Student: Which surface of the target does this binder cover? The target is a 2Fe-2S ferredoxin from Cytophagales, and the binder is a nanobody, numbered sequentially along its chain.

Target: MPKITIKNLNNQEVDLYDPNKSVLQHLGEAYIDWMQACGGKGRCTTCAMVVHNGTQYLNVLTAAEEKFKNLGRLNSNQRLACQCVASGDIVISTPEKYQLPHVNYSDN

Starting nanobody: EVQLVESGGGLVQPGGSLRLSCAASGRTSSIFAMAWFRQAPGQEREFVAGIKWRGSGTLYADSVRGRFTNSRDNSKNTLYLQMNSLRAEDTAVYYCAATTRLRIRNPRREESYDYWGQGTLVTVSS

Predicted structure:
Amino acid sequence: MPKITIKNLNNQEVDLYDPNKSVLQHLGEAYIDWMQACGGKGRCTTCAMVVHNGTQYLNVLTAAEEKFKNLGRLNSNQRLACQCVASGDIVISTPEKYQLPHVNYSDN
Amino acid sequence: EVQLVESGGGLVQPGGSLRLSCAASGRTSSIFAMAWFRQAPGQEREFVAGIKWRGSGTLYADSVRGRFTNSRDNSKNTLYLQMNSLRAEDTAVYYCAATTRLRIRNPRREESYDYWGQGTLVTVSS
């Protein structure tokens, strides 16, 4: 079974059990707090994730992601978790800008 | 240590409603998440609904979404399952489960839960 590893949440692992659900949906269904100001609808960048490994397992950029990259609001090493479906193992982290105050992030 | 006691099971006609309760006791301040599982005769135990014990987060199996509602009353340390529009295939023993682990890989899996109740029988029959 493919998995998400979240580096800056102490390498927490989350199962990718449904190939039709987004990365953000899997995070939420594992009770992981992740910023999503627009509710995961691709209208903001707050669900951004830094992708450290496994980019080849993610779908091509969506129109929403292309828009935000063209505006300079999504970095080259970032994808929107609400726009991504993963078919293999990925390693991600929460960008510092979008970290939640009640969550204890790790440095690894 | 956490103890869980389910109640509210019984016989109900198809289309009817029941409300299950799961009273938690012991080290209840350490609970991270709770869930309902069910087991019909000859079947494996299956996930029904889950809830994060503090904050927001609730999950439903596809088979019960829209018919069952998971809720909690933290002042009474009690988890509830409101079951509406009951069907014969909902007939099962319903189990309450809890975990004190702060990080779980998949809340839909039995292996994520360390504490279990004895179960309460729900029979949906005409």

Tutor: It covers a strand and loop running from Q12 to Y17, plus a helix end and loop from E29 to D33. All structures and outcomes here are computer predictions, not measurements. Each round modifies the parent, meaning the best design so far.

Student: What happens to binding with the binder substitution I104L?

Tutor: It likely goes up. Both side chains rest against target Y31 from CDR3, so the contacts don't explain the gain, though leucine's branching may fit the ring better. L104 is carried forward.

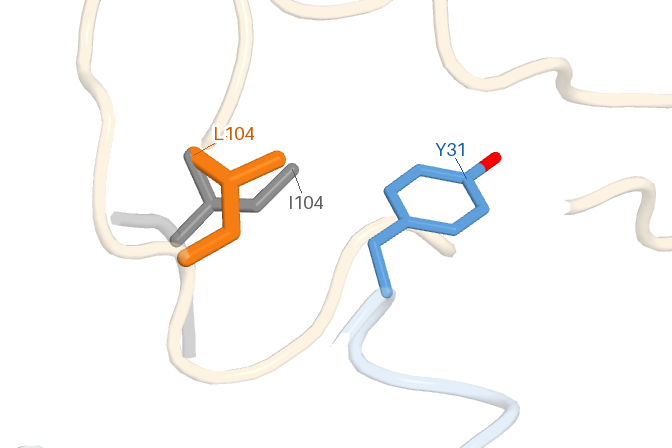
I104L beside target Y31, with the old side chain gray, the new one orange and target residues blue. Dashes in these pictures mark polar contacts in a single prediction; the discussion ignores those that don't recur across predictions.

Student: Would N106Y strengthen the grip?

Tutor: No, it is predicted to weaken it greatly. N106 in CDR3 only grazes target D15 and Y17, yet with tyrosine no reliable bound arrangement emerges. The rigid ring may be hard to accommodate.

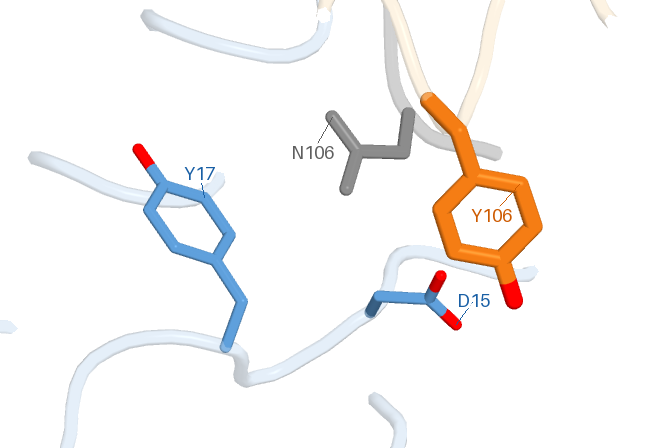
N106Y laid onto the parent's pose, near target D15 and Y17.

Student: How would you describe the impact of T58Y, R103N and N106H together?

Tutor: Strongly negative, most likely. In the parent, T58 in CDR2 brushes target Y31, and R103 in CDR3 lies against target N10 and Q12. The variant has no convincing placement, and the blame can't be divided.

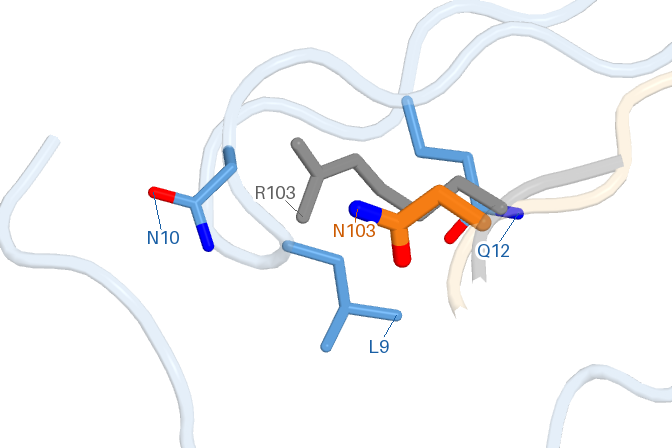
R103N near target L9, N10 and Q12.

Student: Is binding better after I51Y, K52M and R103H?

Tutor: It's predicted to be far worse, with no dependable pose. In the parent's CDR2, the I51 backbone hydrogen-bonds to target Y31, while K52 bonds to that tyrosine's backbone and pairs with target D33. Methionine cannot form that salt bridge, but it is only one suspect.

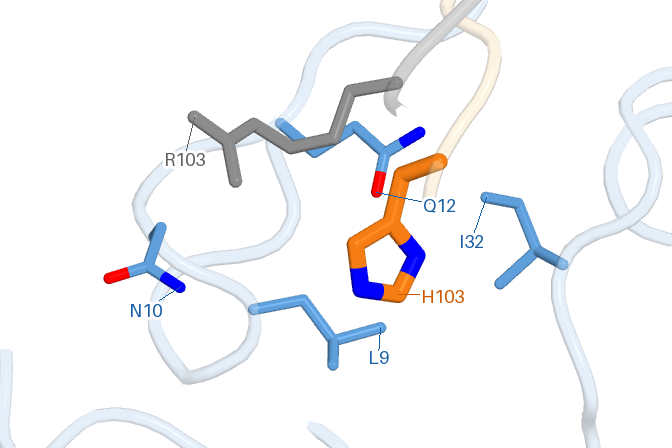
R103H near target N10, Q12 and I32.

Student: What happens with F32V, I51K and R105K?

Tutor: Binding likely drops sharply, and the docking becomes uncertain. The parent's F32, in CDR1, leans on target Y31, and R105, in CDR3, forms salt bridges with target E13 and D15. This round can't separate their effects from that of the new charge at 51.

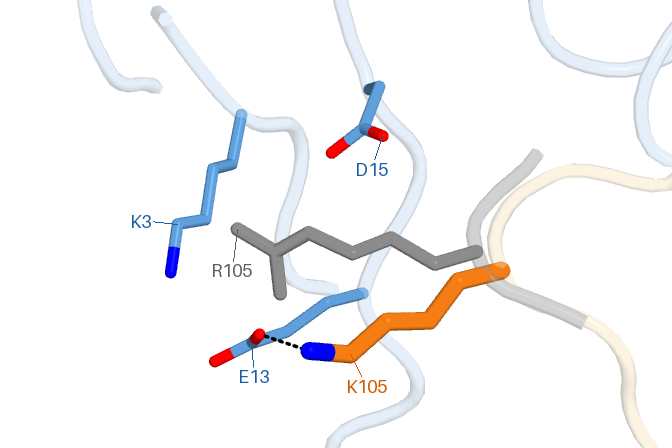
R105K near target K3, E13 and D15.

Student: Would I51F, K52H and R103L tighten the hold?

Tutor: No, the modelled hold is far weaker, with no trustworthy pose. The lysine that pairs with target D33 is gone again, but two other interface residues change with it.

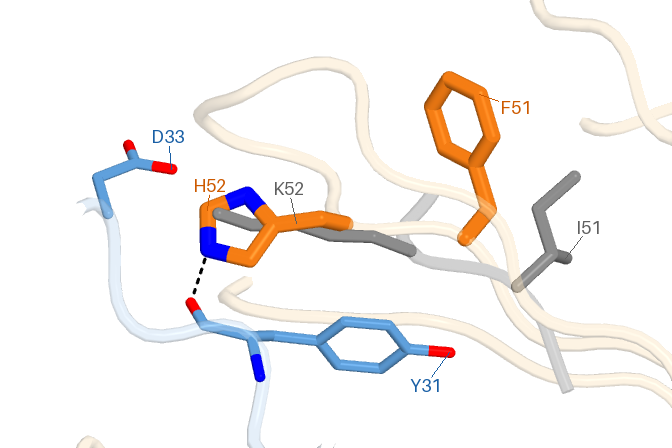
K52H and I51F near target Y31 and D33.

Student: What is the impact of K52Y, L104Y and N106M?

Tutor: Very negative, most likely, and the binder finds no clear position. Two large rings replace residues touching target Y31, so crowding or the lost charge could be responsible, as could the methionine. The parent still carries only I104L.

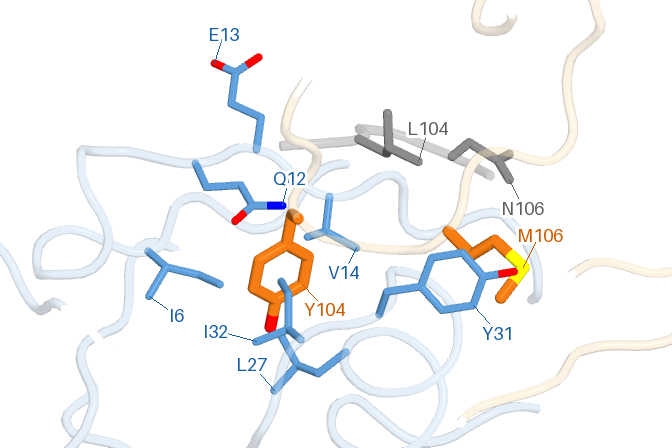
L104Y and N106M laid onto the parent's pose, near target V14, Y31 and I32.

Student: Is binding better after A33V, G57N and L59P?

Tutor: Better, yes, by prediction. V33 in CDR1 still touches target Y31, and P59 in CDR2 still meets E29 and Y31. N57, also in CDR2, turns a glancing contact with Y31 into packing and hydrogen-bonds to the target's G28 backbone.

Elsewhere, framework D62 gains a salt bridge with target K21, though D62 also nears the like-charged D18, and binder R65 nears K21. The I51 hydrogen bond and binder P107's contact with E29 disappear. All three substitutions are kept, with none yet singled out.

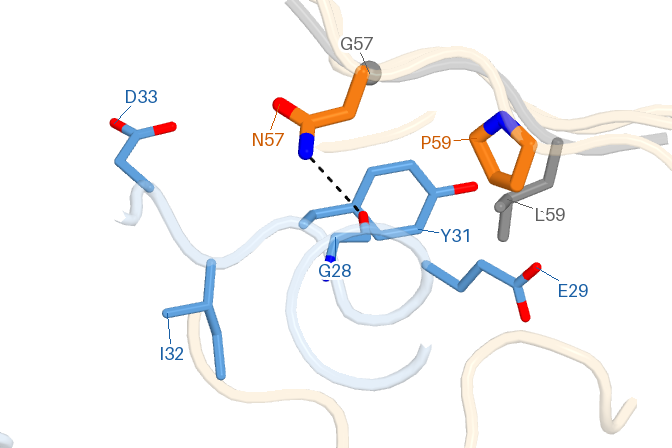
L59P and G57N near target G28, E29 and Y31.

Student: What happens with R105K alone?

Tutor: Binding likely stays put. Lysine preserves the salt bridges to target E13 and D15 and the backbone bond with D15, so either positive side chain seems to serve. That points toward F32V or I51K in the earlier triple, although the parent differs. R105 stays.

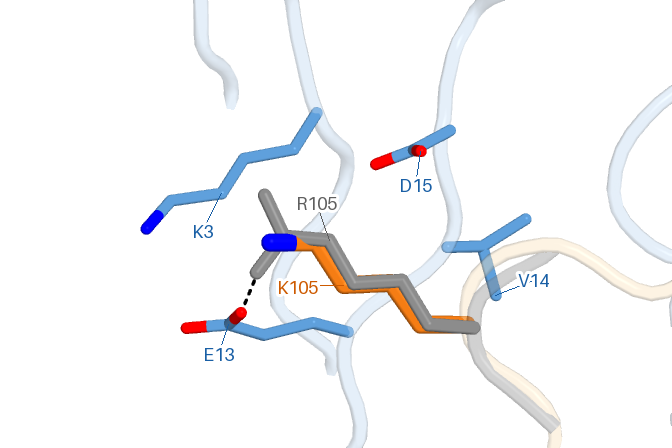
R105K near target K3, E13, V14 and D15.

Student: Would R108F strengthen the grip?

Tutor: No, it is expected to weaken it. R108 in CDR3 hydrogen-bonds to target Y17 and pairs with E29. Phenylalanine touches both but makes neither polar bond, which apparently outweighs removing a positive charge near target K21.

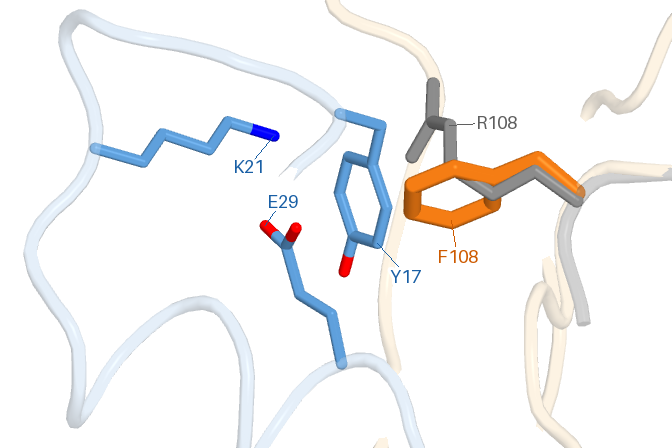
R108F near target Y17, K21 and E29.

Student: How would you describe the impact of R105G?

Tutor: Heavily negative, most likely. The backbone bond with target D15 survives, but the packing and both salt bridges vanish. Since lysine is tolerated, a long, positive side chain seems to be what matters.

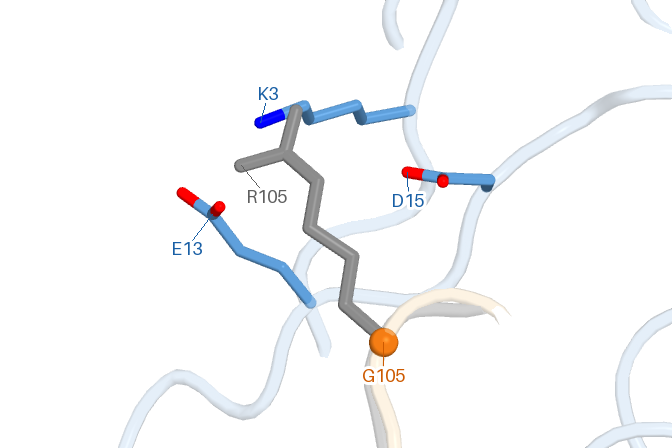
R105G near target K3, E13 and D15.

Student: Is binding better after K52L?

Tutor: No, it computes as far worse. Leucine still touches target Y31 but loses the bond to its backbone and the salt bridge with D33, and binder R105 stops packing against E13. The lysine's charged tip looks essential, consistent with all three earlier combinations that replace it.

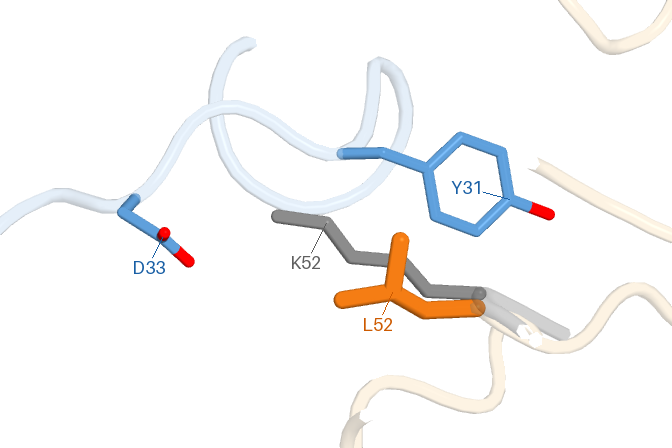
K52L near target Y31 and D33.

Student: What happens with the reversion N57G?

Tutor: Binding likely holds steady, despite less contact with target Y31 and the loss of two hydrogen bonds, N57 to G28 and K52 to Y31. The earlier gain therefore probably owes more to V33, P59 or both. The parent keeps N57.

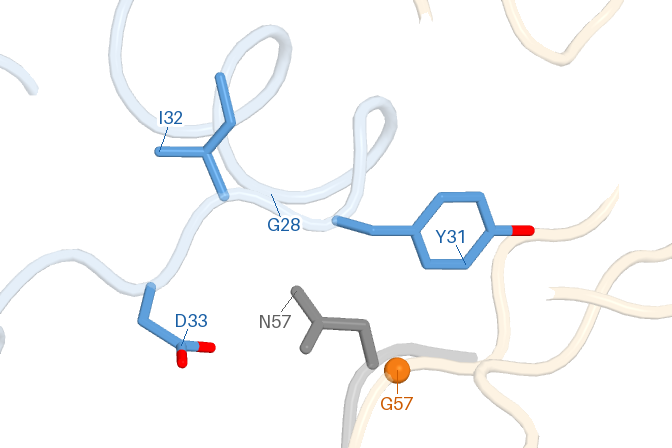
N57G near target G28 and Y31.

Student: Would N106R strengthen the grip?

Tutor: Yes, it is predicted to. In this parent N106 hydrogen-bonds to target D15, and arginine makes that a salt bridge. Binder R105 also gains contact with target V14, and P107 regains E29. A flexible, positive side chain plausibly suits this acidic spot in a way tyrosine does not. R106 joins the parent.

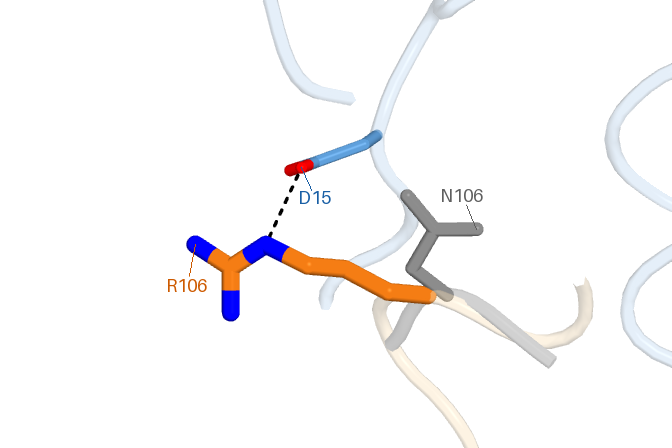
N106R beside target D15.

Student: What is the impact of L102P?

Tutor: Negligible, most likely. L102 in CDR3 only skims target Q12, and proline makes no lasting contact, so there seems little to lose. L102 remains.

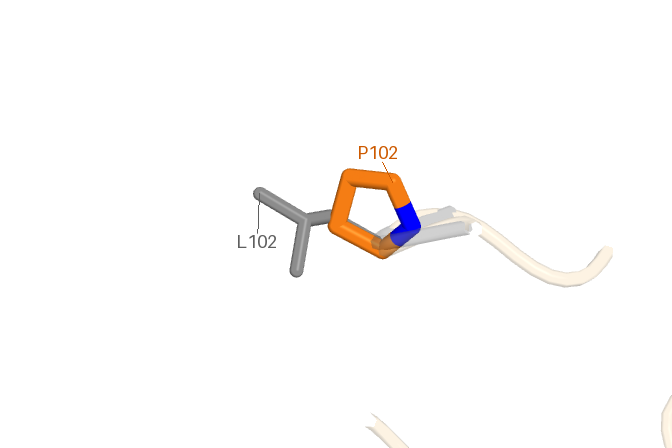
L102P, with no target residue close enough to be drawn.

Student: Is binding better after F32V alone?

Tutor: No, the prediction is worse. Phenylalanine lies against target Y31, whereas valine seems too short to reach it. A new hydrogen bond from binder Y113 to Y31 doesn't make up the difference.

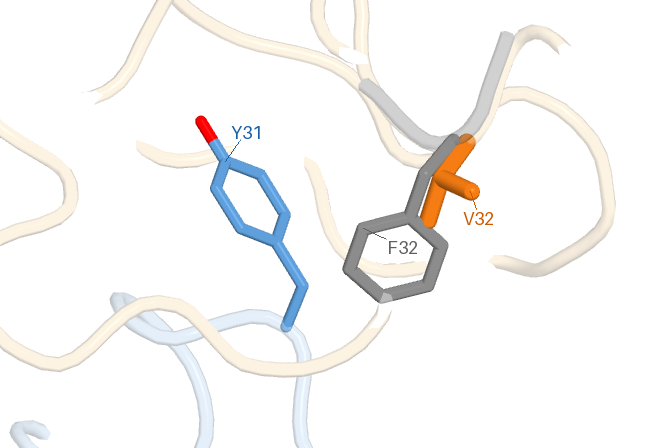
F32V near target Y31.

Student: What happens with N57V?

Tutor: Binding likely falls a long way. Valine touches target G28 and Y31 without the hydrogen bond to G28, while binder R108 gains packing on E29 and Y113 bonds to Y31. Glycine also lacks the G28 bond and is tolerated, so the contacts don't explain this. Perhaps the loop needs a backbone shape that glycine and asparagine adopt easily and branched valine resists.

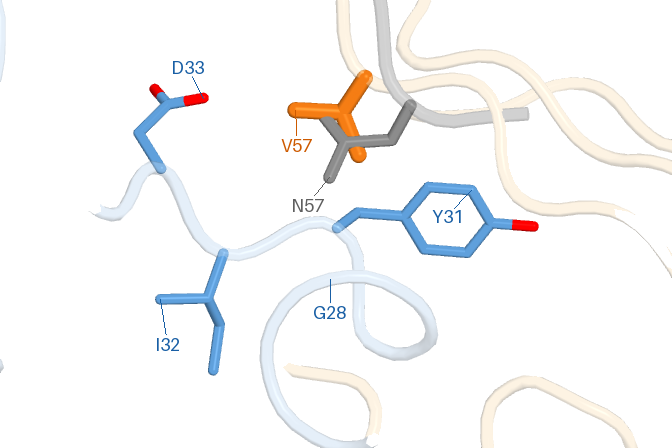
N57V near target G28 and Y31.

Student: Would V33A, R105Q and R108K strengthen the grip?

Tutor: No, the predicted grip is much weaker. A33 still touches target Y31, and K108 keeps the bonds to Y17 and E29. Q105 hydrogen-bonds to D15 but forms neither salt bridge. Binder P107 also loses E29, while Y113 bonds to Y31. Lost charge at 105 fits the glycine result, though it isn't isolated here.

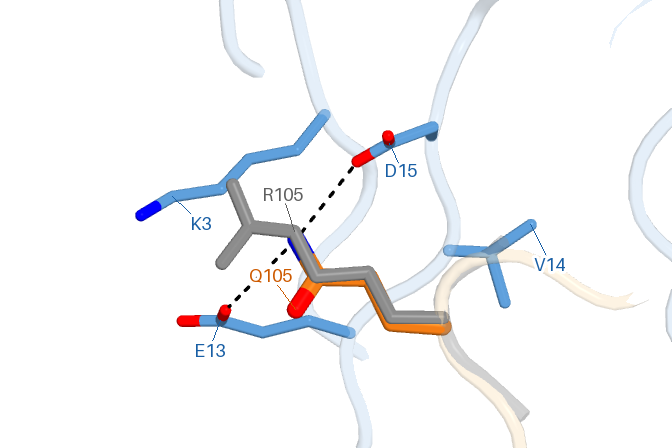
R105Q near target K3, E13, V14 and D15.

Student: Which design is best overall?

Tutor: The one carrying A33V, G57N, L59P, I104L and N106R. Its predicted binding is far better than the starting design's, and its modelled interface is confident.

Final nanobody: EVQLVESGGGLVQPGGSLRLSCAASGRTSSIFVMAWFRQAPGQEREFVAGIKWRGSNTPYADSVRGRFTNSRDNSKNTLYLQMNSLRAEDTAVYYCAATTRLRLRRPRREESYDYWGQGTLVTVSS

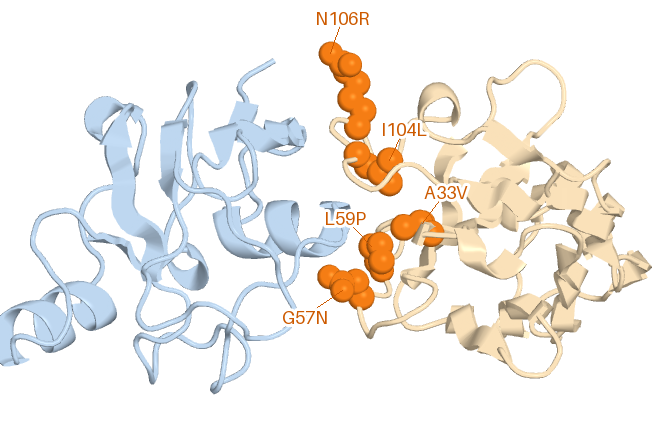
The final complex, with the target pale blue, the binder pale orange and side chains that differ from the start as orange spheres.

Student: So what does this target want from a binder?

Tutor: The predictions favor a snug, largely nonpolar surround for target Y31, built from binder F32, V33, P59, L104 and P107. They also favor positive side chains facing the target's acids: lysine at 52 for D33, arginine or lysine at 105 for E13 and D15, arginine at 106 for D15, and arginine at 108 for E29 and Y17. Position 57 accepts asparagine or glycine, and 102 tolerates proline.

They argue against removing the charge at 52, 105 or 108, shrinking F32, and placing valine at 57 or tyrosine at 106.